User: The target is an Acetyltransferase (GNAT) family protein from Dokdonia pacifica, possibly one domain of it, and the binder is a nanobody.
Target sequence: MSEIVSIKENTSSYDMIYQHLKNVEGLYVPPLSTYVNLEDYSHKLSNKADTIEILFDNNLVGLAAYYNNDQYLYLSNISIEKEYLKRGYGTILINRLIEKSLLYKKKILLEVNKGNTKAIKFYKKHGFMVHKTIDDSYEMCLQ
Starting nanobody sequence: EVQLVESGGGLVQAGGSLRLSCVASGITISNHLLAWYRQPPGNERDWVATILDDSTLYADSVKGRFTVSRDNAKNTLYLQMNSLEPEDTATYYCWDSNRIIWGQGTLVTVSS

This is the structural model for those sequences.
Amino acid sequence: MSEIVSIKENTSSYDMIYQHLKNVEGLYVPPLSTYVNLEDYSHKLSNKADTIEILFDNNLVGLAAYYNNDQYLYLSNISIEKEYLKRGYGTILINRLIEKSLLYKKKILLEVNKGNTKAIKFYKKHGFMVHKTIDDSYEMCLQ
Amino acid sequence: EVQLVESGGGLVQAGGSLRLSCVASGITISNHLLAWYRQPPGNERDWVATILDDSTLYADSVKGRFTVSRDNAKNTLYLQMNSLEPEDTATYYCWDSNRIIWGQGTLVTVSS
Repeated sequence: MSEIVSIKENTSSYDMIYQHLKNVEGLYVPPLSTYVNLEDYSHKLSNKADTIEILFDNNLVGLAAYYNNDQYLYLSNISIEKEYLKRGYGTILINRLIEKSLLYKKKILLEVNKGNTKAIKFYKKHGFMVHKTIDDSYEMCLQ
Repeated sequence: EVQLVESGGGLVQAGGSLRLSCVASGITISNHLLAWYRQPPGNERDWVATILDDSTLYADSVKGRFTVSRDNAKNTLYLQMNSLEPEDTATYYCWDSNRIIWGQGTLVTVSS
């Protein structure tokens, strides 16, 4: 068994998060940098969010960033670098977040653009449901 | 070697019941998040149920009919499936989030 893949929490620096988001931003619908300043967002995530991380040879290749709010966990970002898609890493990330949800006894909320059909399908097959519609987005929930 | 082995699948008439088992070896599953997924023929794997300690979550399509449970002493996860419908036909897989592994699957066929 090659154990060059590891799963860690809260170990990624600003630089690691920024570089990861820069690498994946074009996979978003719409691309992440069209509505988010990547530097500011990466600072916010590194300073304020909790992260679940997939590392390959110590490089950050998968990231789930969430906030542990008083009433719920808010999933701000879940992303996997293009070369590492279809390896089950998304399933690992979302189930680690579900573990947090059960431990904290808090539901998970997220917002996803209606046009991001791949992400919506991913969330639905892991039990998330549309909770409400907000402009061009869905708010999805896992209870 | 870490393995998850599902069993208990088979052919059953609509309205019937089956109990699936998932025996883990090479790891101890106590305090792990465990899940059942299913893959209908020609489709992607969909979530069915999750258990962590005493907390359980169920997909809407199976709520009230399926029950997930575990026996830590036997290192085994269970899925009790009642009131089965043809739409429940699938290969069922167990999953342990702490070890990045899938089981081999067990086929459930529900006839009308």
How does the starting design sit?

Expert: Mostly on helical residues of the target, T91 to L103, with K121, K125 and H126 close by. The poses and verdicts are all a structure model's opinion, not laboratory findings. Numbering runs straight along each chain, not by an antibody scheme. In the binder, L33 in CDR1 packs against target I98 and E99. In CDR2, L52 covers E99, L102 and L103, while L57 rests on L102. In CDR3, W95 lies on T91 and I92, and I100 on I7 and I92. The framework helps too: E44 forms salt bridges with K121 and K125, Y37 hydrogen-bonds to N95 and H126, and W47 packs on H126 and G127. This is the first working design.

User: Take T50L, L57D and W95R together. T50 lightly touches target L102; the other two are contacts you just named. What happens?

Expert: Predicted affinity falls steeply, and the working design stays. The model no longer settles on a placement for the nanobody, so there are no new contacts to read. L57D and W95R both put charge where nonpolar side chains met L102, T91 and I92, which probably hurts, but the three replacements can't be separated.

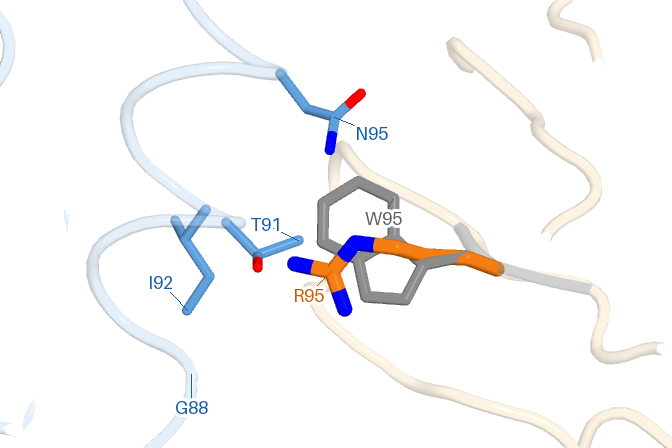
The W95R replacement laid onto the earlier design's pose, with the old side chain gray, the new one orange, and target residues G88, T91, I92 and N95 blue. Throughout, dashed lines are the polar contacts of just the one model drawn; a bond that most other predictions lack is treated as absent in the text.

User: Next, T50I, L52F and S97T. S97, in CDR3, grazes target N95 and R96. How does this variant do?

Expert: It is inferior by a wide margin in the score, so nothing is carried forward. Again the model finds no pose it trusts. All three new side chains are bulkier than the old ones, and crowding is a plausible cause, though the trio doesn't show which one matters.

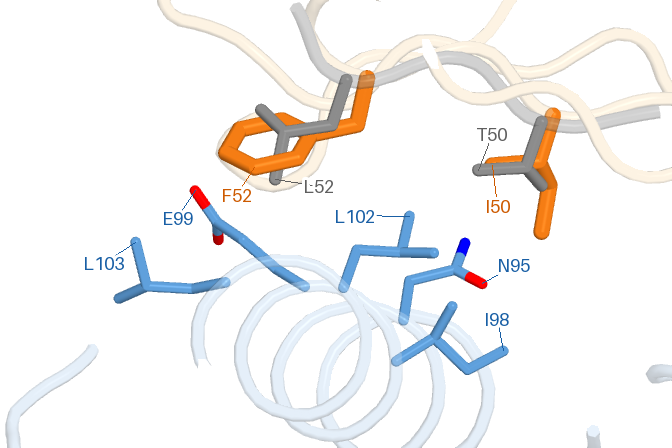
L52F and T50I beside target residues N95, I98, E99, L102 and L103.

User: And T50V alone, still on the starting design?

Expert: This single replacement is predicted to be very harmful, and the working design is unchanged. T50 only brushes L102, yet with valine the binding pose becomes unreliable. Valine is about the size of threonine but lacks its hydroxyl. The contacts don't explain so large a drop.

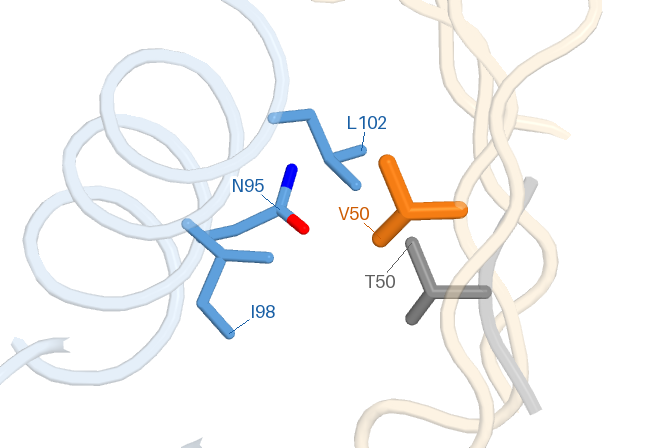
T50V beside target residues N95, I98 and L102.

User: Now L33R, N98D and I100V. N98 is a CDR3 residue lightly touching target R96 and E99.

Expert: The variant is predicted to bind far more weakly, and it is set aside. No dependable placement remains. L33R exchanges a nonpolar contact with I98 and E99 for a long charged chain, and I100V trims the side chain resting on I7 and I92. Either could contribute, as could N98D; the result belongs to the set.

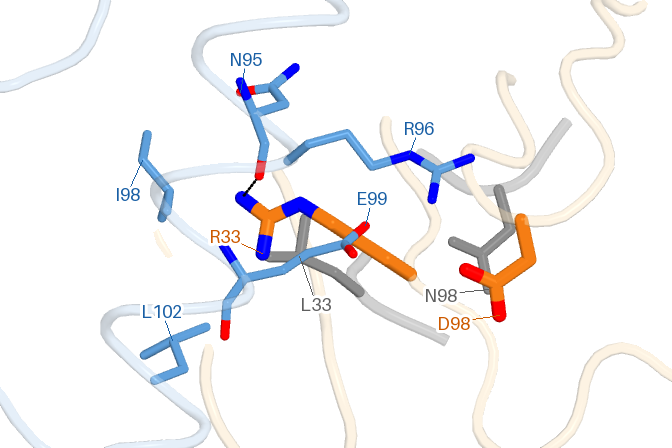
L33R and N98D beside target residues N95, R96, I98, E99 and L102.

User: What about N98E by itself?

Expert: Predicted affinity rises, and N98E joins the working design. The contact stays light: asparagine touched both R96 and E99, while glutamate touches only R96. A negative side chain near the target's positive R96 is a likely reason for the gain.

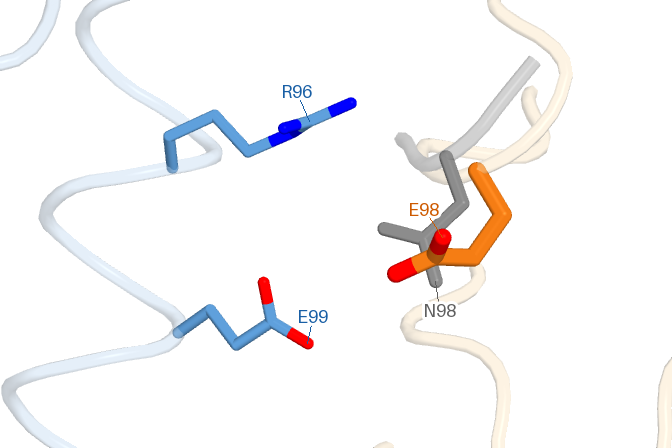
N98E beside target residues R96 and E99.

User: With E98 in place, try S55Y. S55 is in CDR2 and just reaches target L102.

Expert: Predicted affinity is lower, so serine stays. Y55 packs against K105 instead of touching L102. The larger aromatic ring does find a surface, but probably a less useful one than the nonpolar leucine.

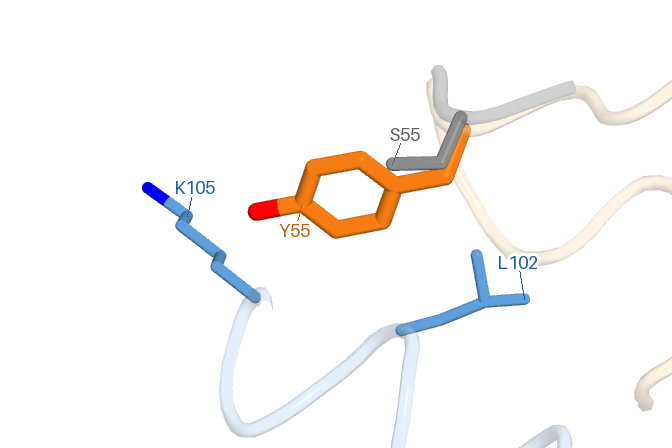
S55Y beside target residues L102 and K105.

User: And S55M at the same position?

Expert: This one is superior by the score and becomes the working design. Where serine made slight contact with L102, M55 packs firmly on it. A longer, nonpolar side chain likely suits that leucine better than a small polar one.

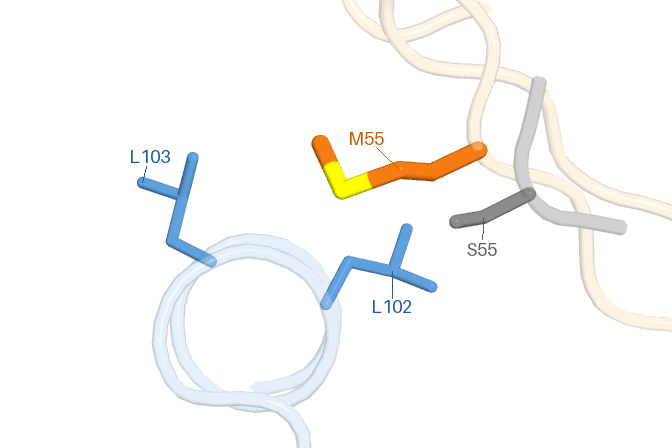
S55M beside target residues L102 and L103.

User: Return to L52, which in the present working design packs on target L102 and L103. What does L52F do alone?

Expert: It is predicted to be harmful, though without the collapse seen when it came with T50I and S97T. Leucine is kept. F52 packs on E99 and L102 but gives up L103. The rigid ring, it seems, matches this leucine pair less well than the original side chain.

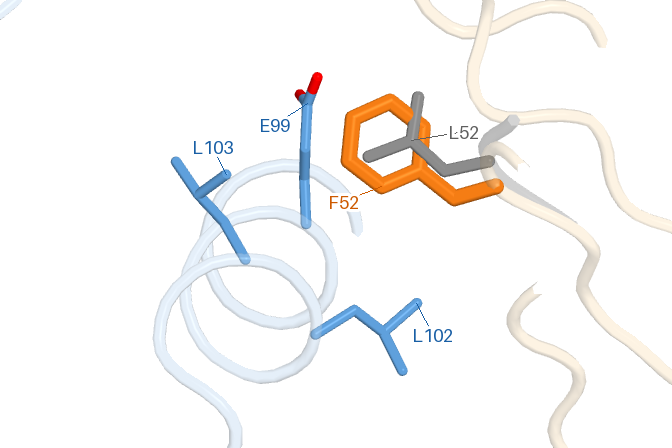
L52F beside target residues E99, L102 and L103.

User: Then A35T, L52M and L57M together. A35, in CDR1, has no steady contact with the target, and L57 now packs on target L142.

Expert: The working design holds, because this variant's predicted affinity is far lower. Its pose can't be relied on. Both methionines are still nonpolar, so polarity doesn't account for them, and A35T adds bulk at a residue that wasn't touching the target. The contacts don't say which replacement is responsible.

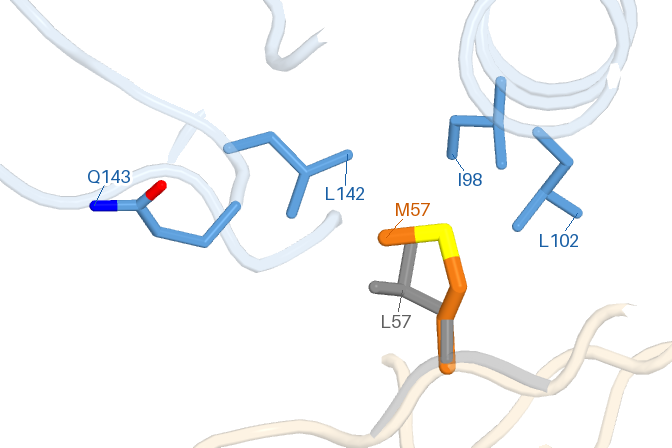
L57M laid onto the earlier design's pose, beside target residues I98, L102, L142 and Q143.

User: Try W95H. The tryptophan currently packs on target T91, I92 and N95.

Expert: Tryptophan stays: histidine is predicted to bind much more weakly. This time the model does place the binder, so the loss is visible. H95 only skims T91 and N95, and contact with I92 is gone. Histidine's smaller, more polar ring probably covers too little of this nonpolar patch.

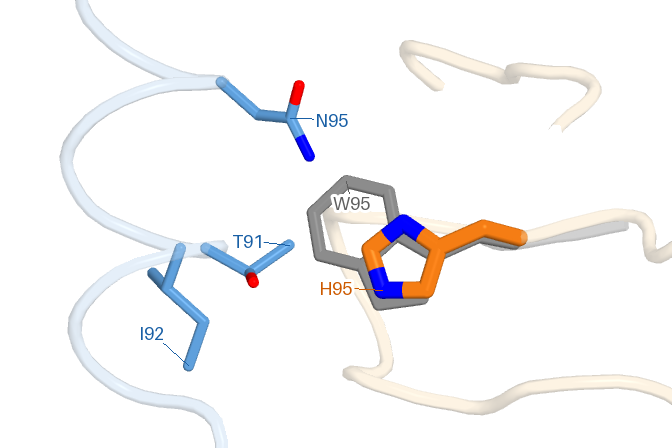
W95H beside target residues T91, I92 and N95.

User: How about A35E, T50D and L52I? T50 now lightly touches target N95, I98 and L102.

Expert: The score puts this variant far below the working design, which is retained. No trustworthy pose comes back. Two of the replacements bring in negative charge, and T50D would put it near I98 and L102, a poor match for nonpolar side chains. Still, the blame can't be divided among the three.

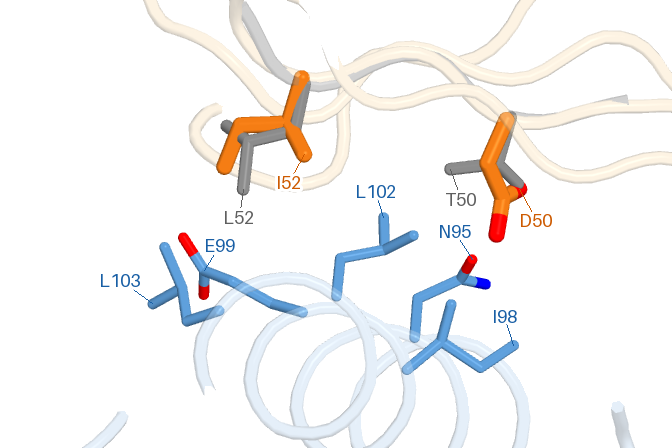
L52I and T50D laid onto the earlier design's pose, beside target residues N95, I98, E99, L102 and L103.

User: And L57S, on its own?

Expert: Predicted affinity drops sharply, and L57 remains. Leucine's packing on L142 disappears along with any confident placement. Because this is a single replacement, the loss is its own: serine is probably too small and too polar to stand in for leucine here.

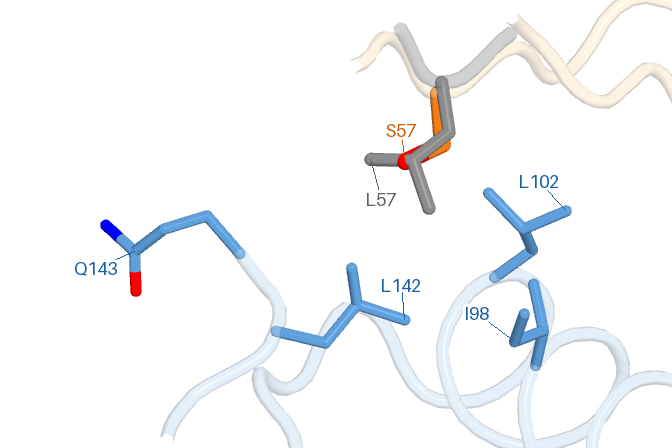
L57S beside target residues I98, L102, L142 and Q143.

User: Next, L33R, L52I and I100V. In the working design L33 packs on target E99, and I100 on I7 and I92.

Expert: This combination is predicted to be severely harmful and is dropped. The nanobody loses its defined position. Three nonpolar contacts are altered at once, and the arginine is the most drastic change in character, but the variant can't show whether it is the main cause.

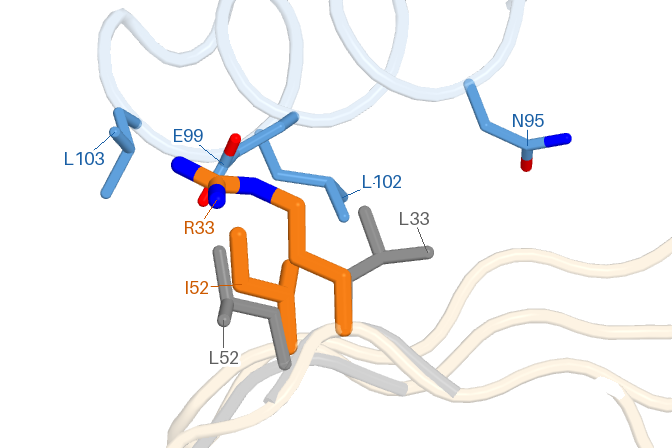
L33R and L52I laid onto the earlier design's pose, beside target residues N95, E99, L102 and L103.

User: Then L33S alone?

Expert: The working design keeps its leucine, since serine is much inferior by the score. The packing on E99 has no reliable replacement. A short polar side chain likely can't supply the nonpolar bulk that L33 provides.

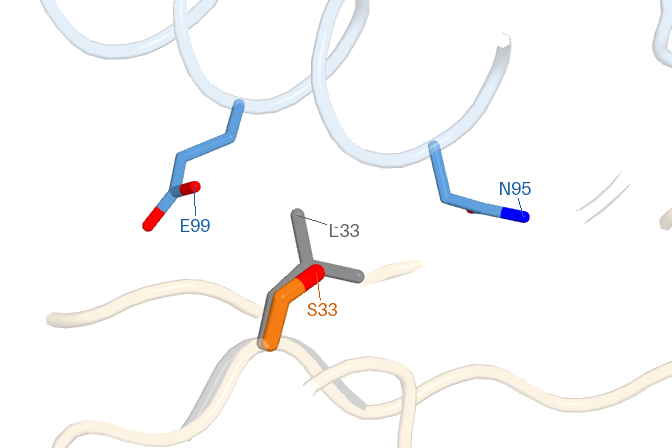
L33S beside target residues N95 and E99, laid onto the earlier design's pose.

User: L33V keeps the position nonpolar. Does that change the answer?

Expert: No, predicted affinity is again far lower, and L33 stays. Valine gives no confident pose either. Since it is nonpolar but smaller than leucine, size seems to matter here as well as greasiness.

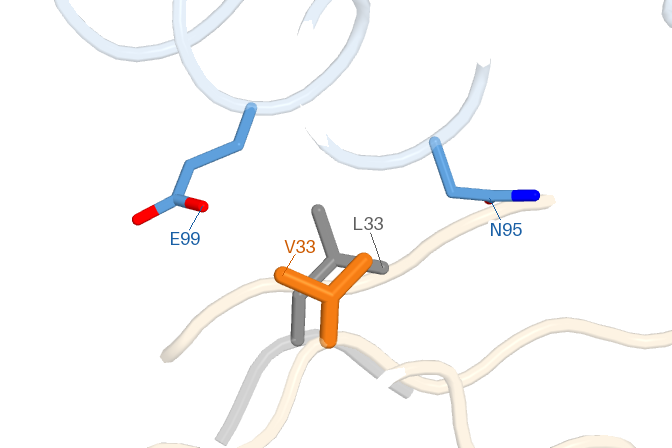
L33V beside target residues N95 and E99.

User: Now N31G, T50A and S97N together. N31, in CDR1, has no steady target contact; T50 and S97 touch the target only lightly.

Expert: The variant is predicted to bind more tightly, and all three replacements are carried forward. G31 still makes no steady contact, and A50 grazes only I98. N97 goes further than serine did: its side chain hydrogen-bonds to the backbone of I92 and packs on N95. Elsewhere, W47 gains I98, the K63 side chain hydrogen-bonds to the backbone of Q143, W95 gives up N95, and E98 is no longer close to the like-charged E99. Asparagine's longer polar side chain probably helps, but the three were not tested apart.

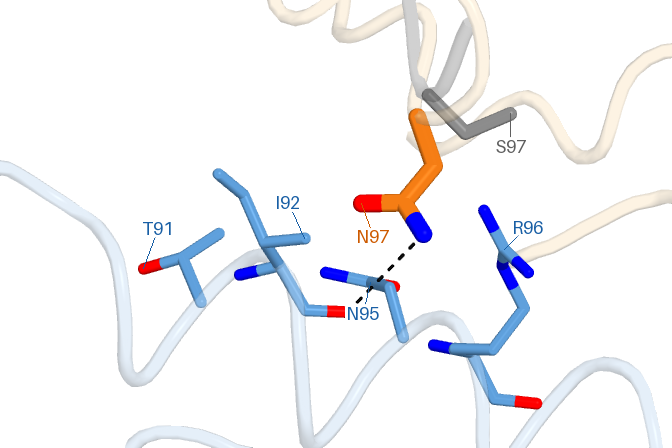
S97N beside target residues T91, I92, N95 and R96.

User: Which design ends up best overall?

Expert: That last variant, which carries N31G, T50A, S55M, S97N and N98E. Its predicted affinity is far higher than the starting design's, and the model is confident of its pose. Whether it binds in reality is unknown.
Final nanobody sequence: EVQLVESGGGLVQAGGSLRLSCVASGITISGHLLAWYRQPPGNERDWVAAILDDMTLYADSVKGRFTVSRDNAKNTLYLQMNSLEPEDTATYYCWDNERIIWGQGTLVTVSS

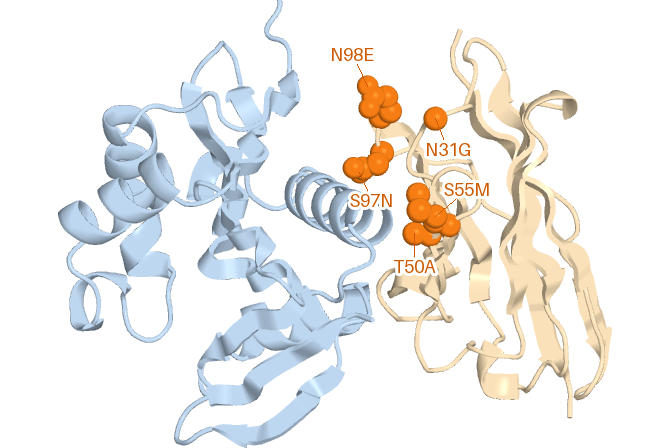
The whole final complex, with the target pale blue, the binder pale orange, and the side chains that differ from the start shown as orange spheres.

User: So what does this target want from a binder?

Expert: The predictions favor a nonpolar core with polar contacts around it. Leucine is the best choice tried at 33, where serine and valine each fail alone, and at 57, where serine does. At 52, leucine beats phenylalanine; isoleucine and methionine appear only in failed groups, so they remain unresolved. Position 55 favors methionine on L102 over serine or tyrosine. Position 95 wants tryptophan's broad aromatic surface on T91 and I92, not histidine. I100 is best left alone, though valine was only tried in company.

Around that core, glutamate at 98 suits R96, and asparagine at 97 is promising for its bond to I92's backbone, with its share of the gain unproven. E44, facing K121 and K125, and Y37, bonded to N95 and H126, were never varied and are worth keeping. Position 50 calls for caution: valine fails alone, while alanine is accepted within a successful group, and since both lack threonine's hydroxyl, losing it can't be the whole story.

What to avoid is shrinking the leucines at 33 and 57 or cutting back the tryptophan. Charge placed against the nonpolar patches also looks risky, but it was tried there only in combinations, so that remains a suspicion.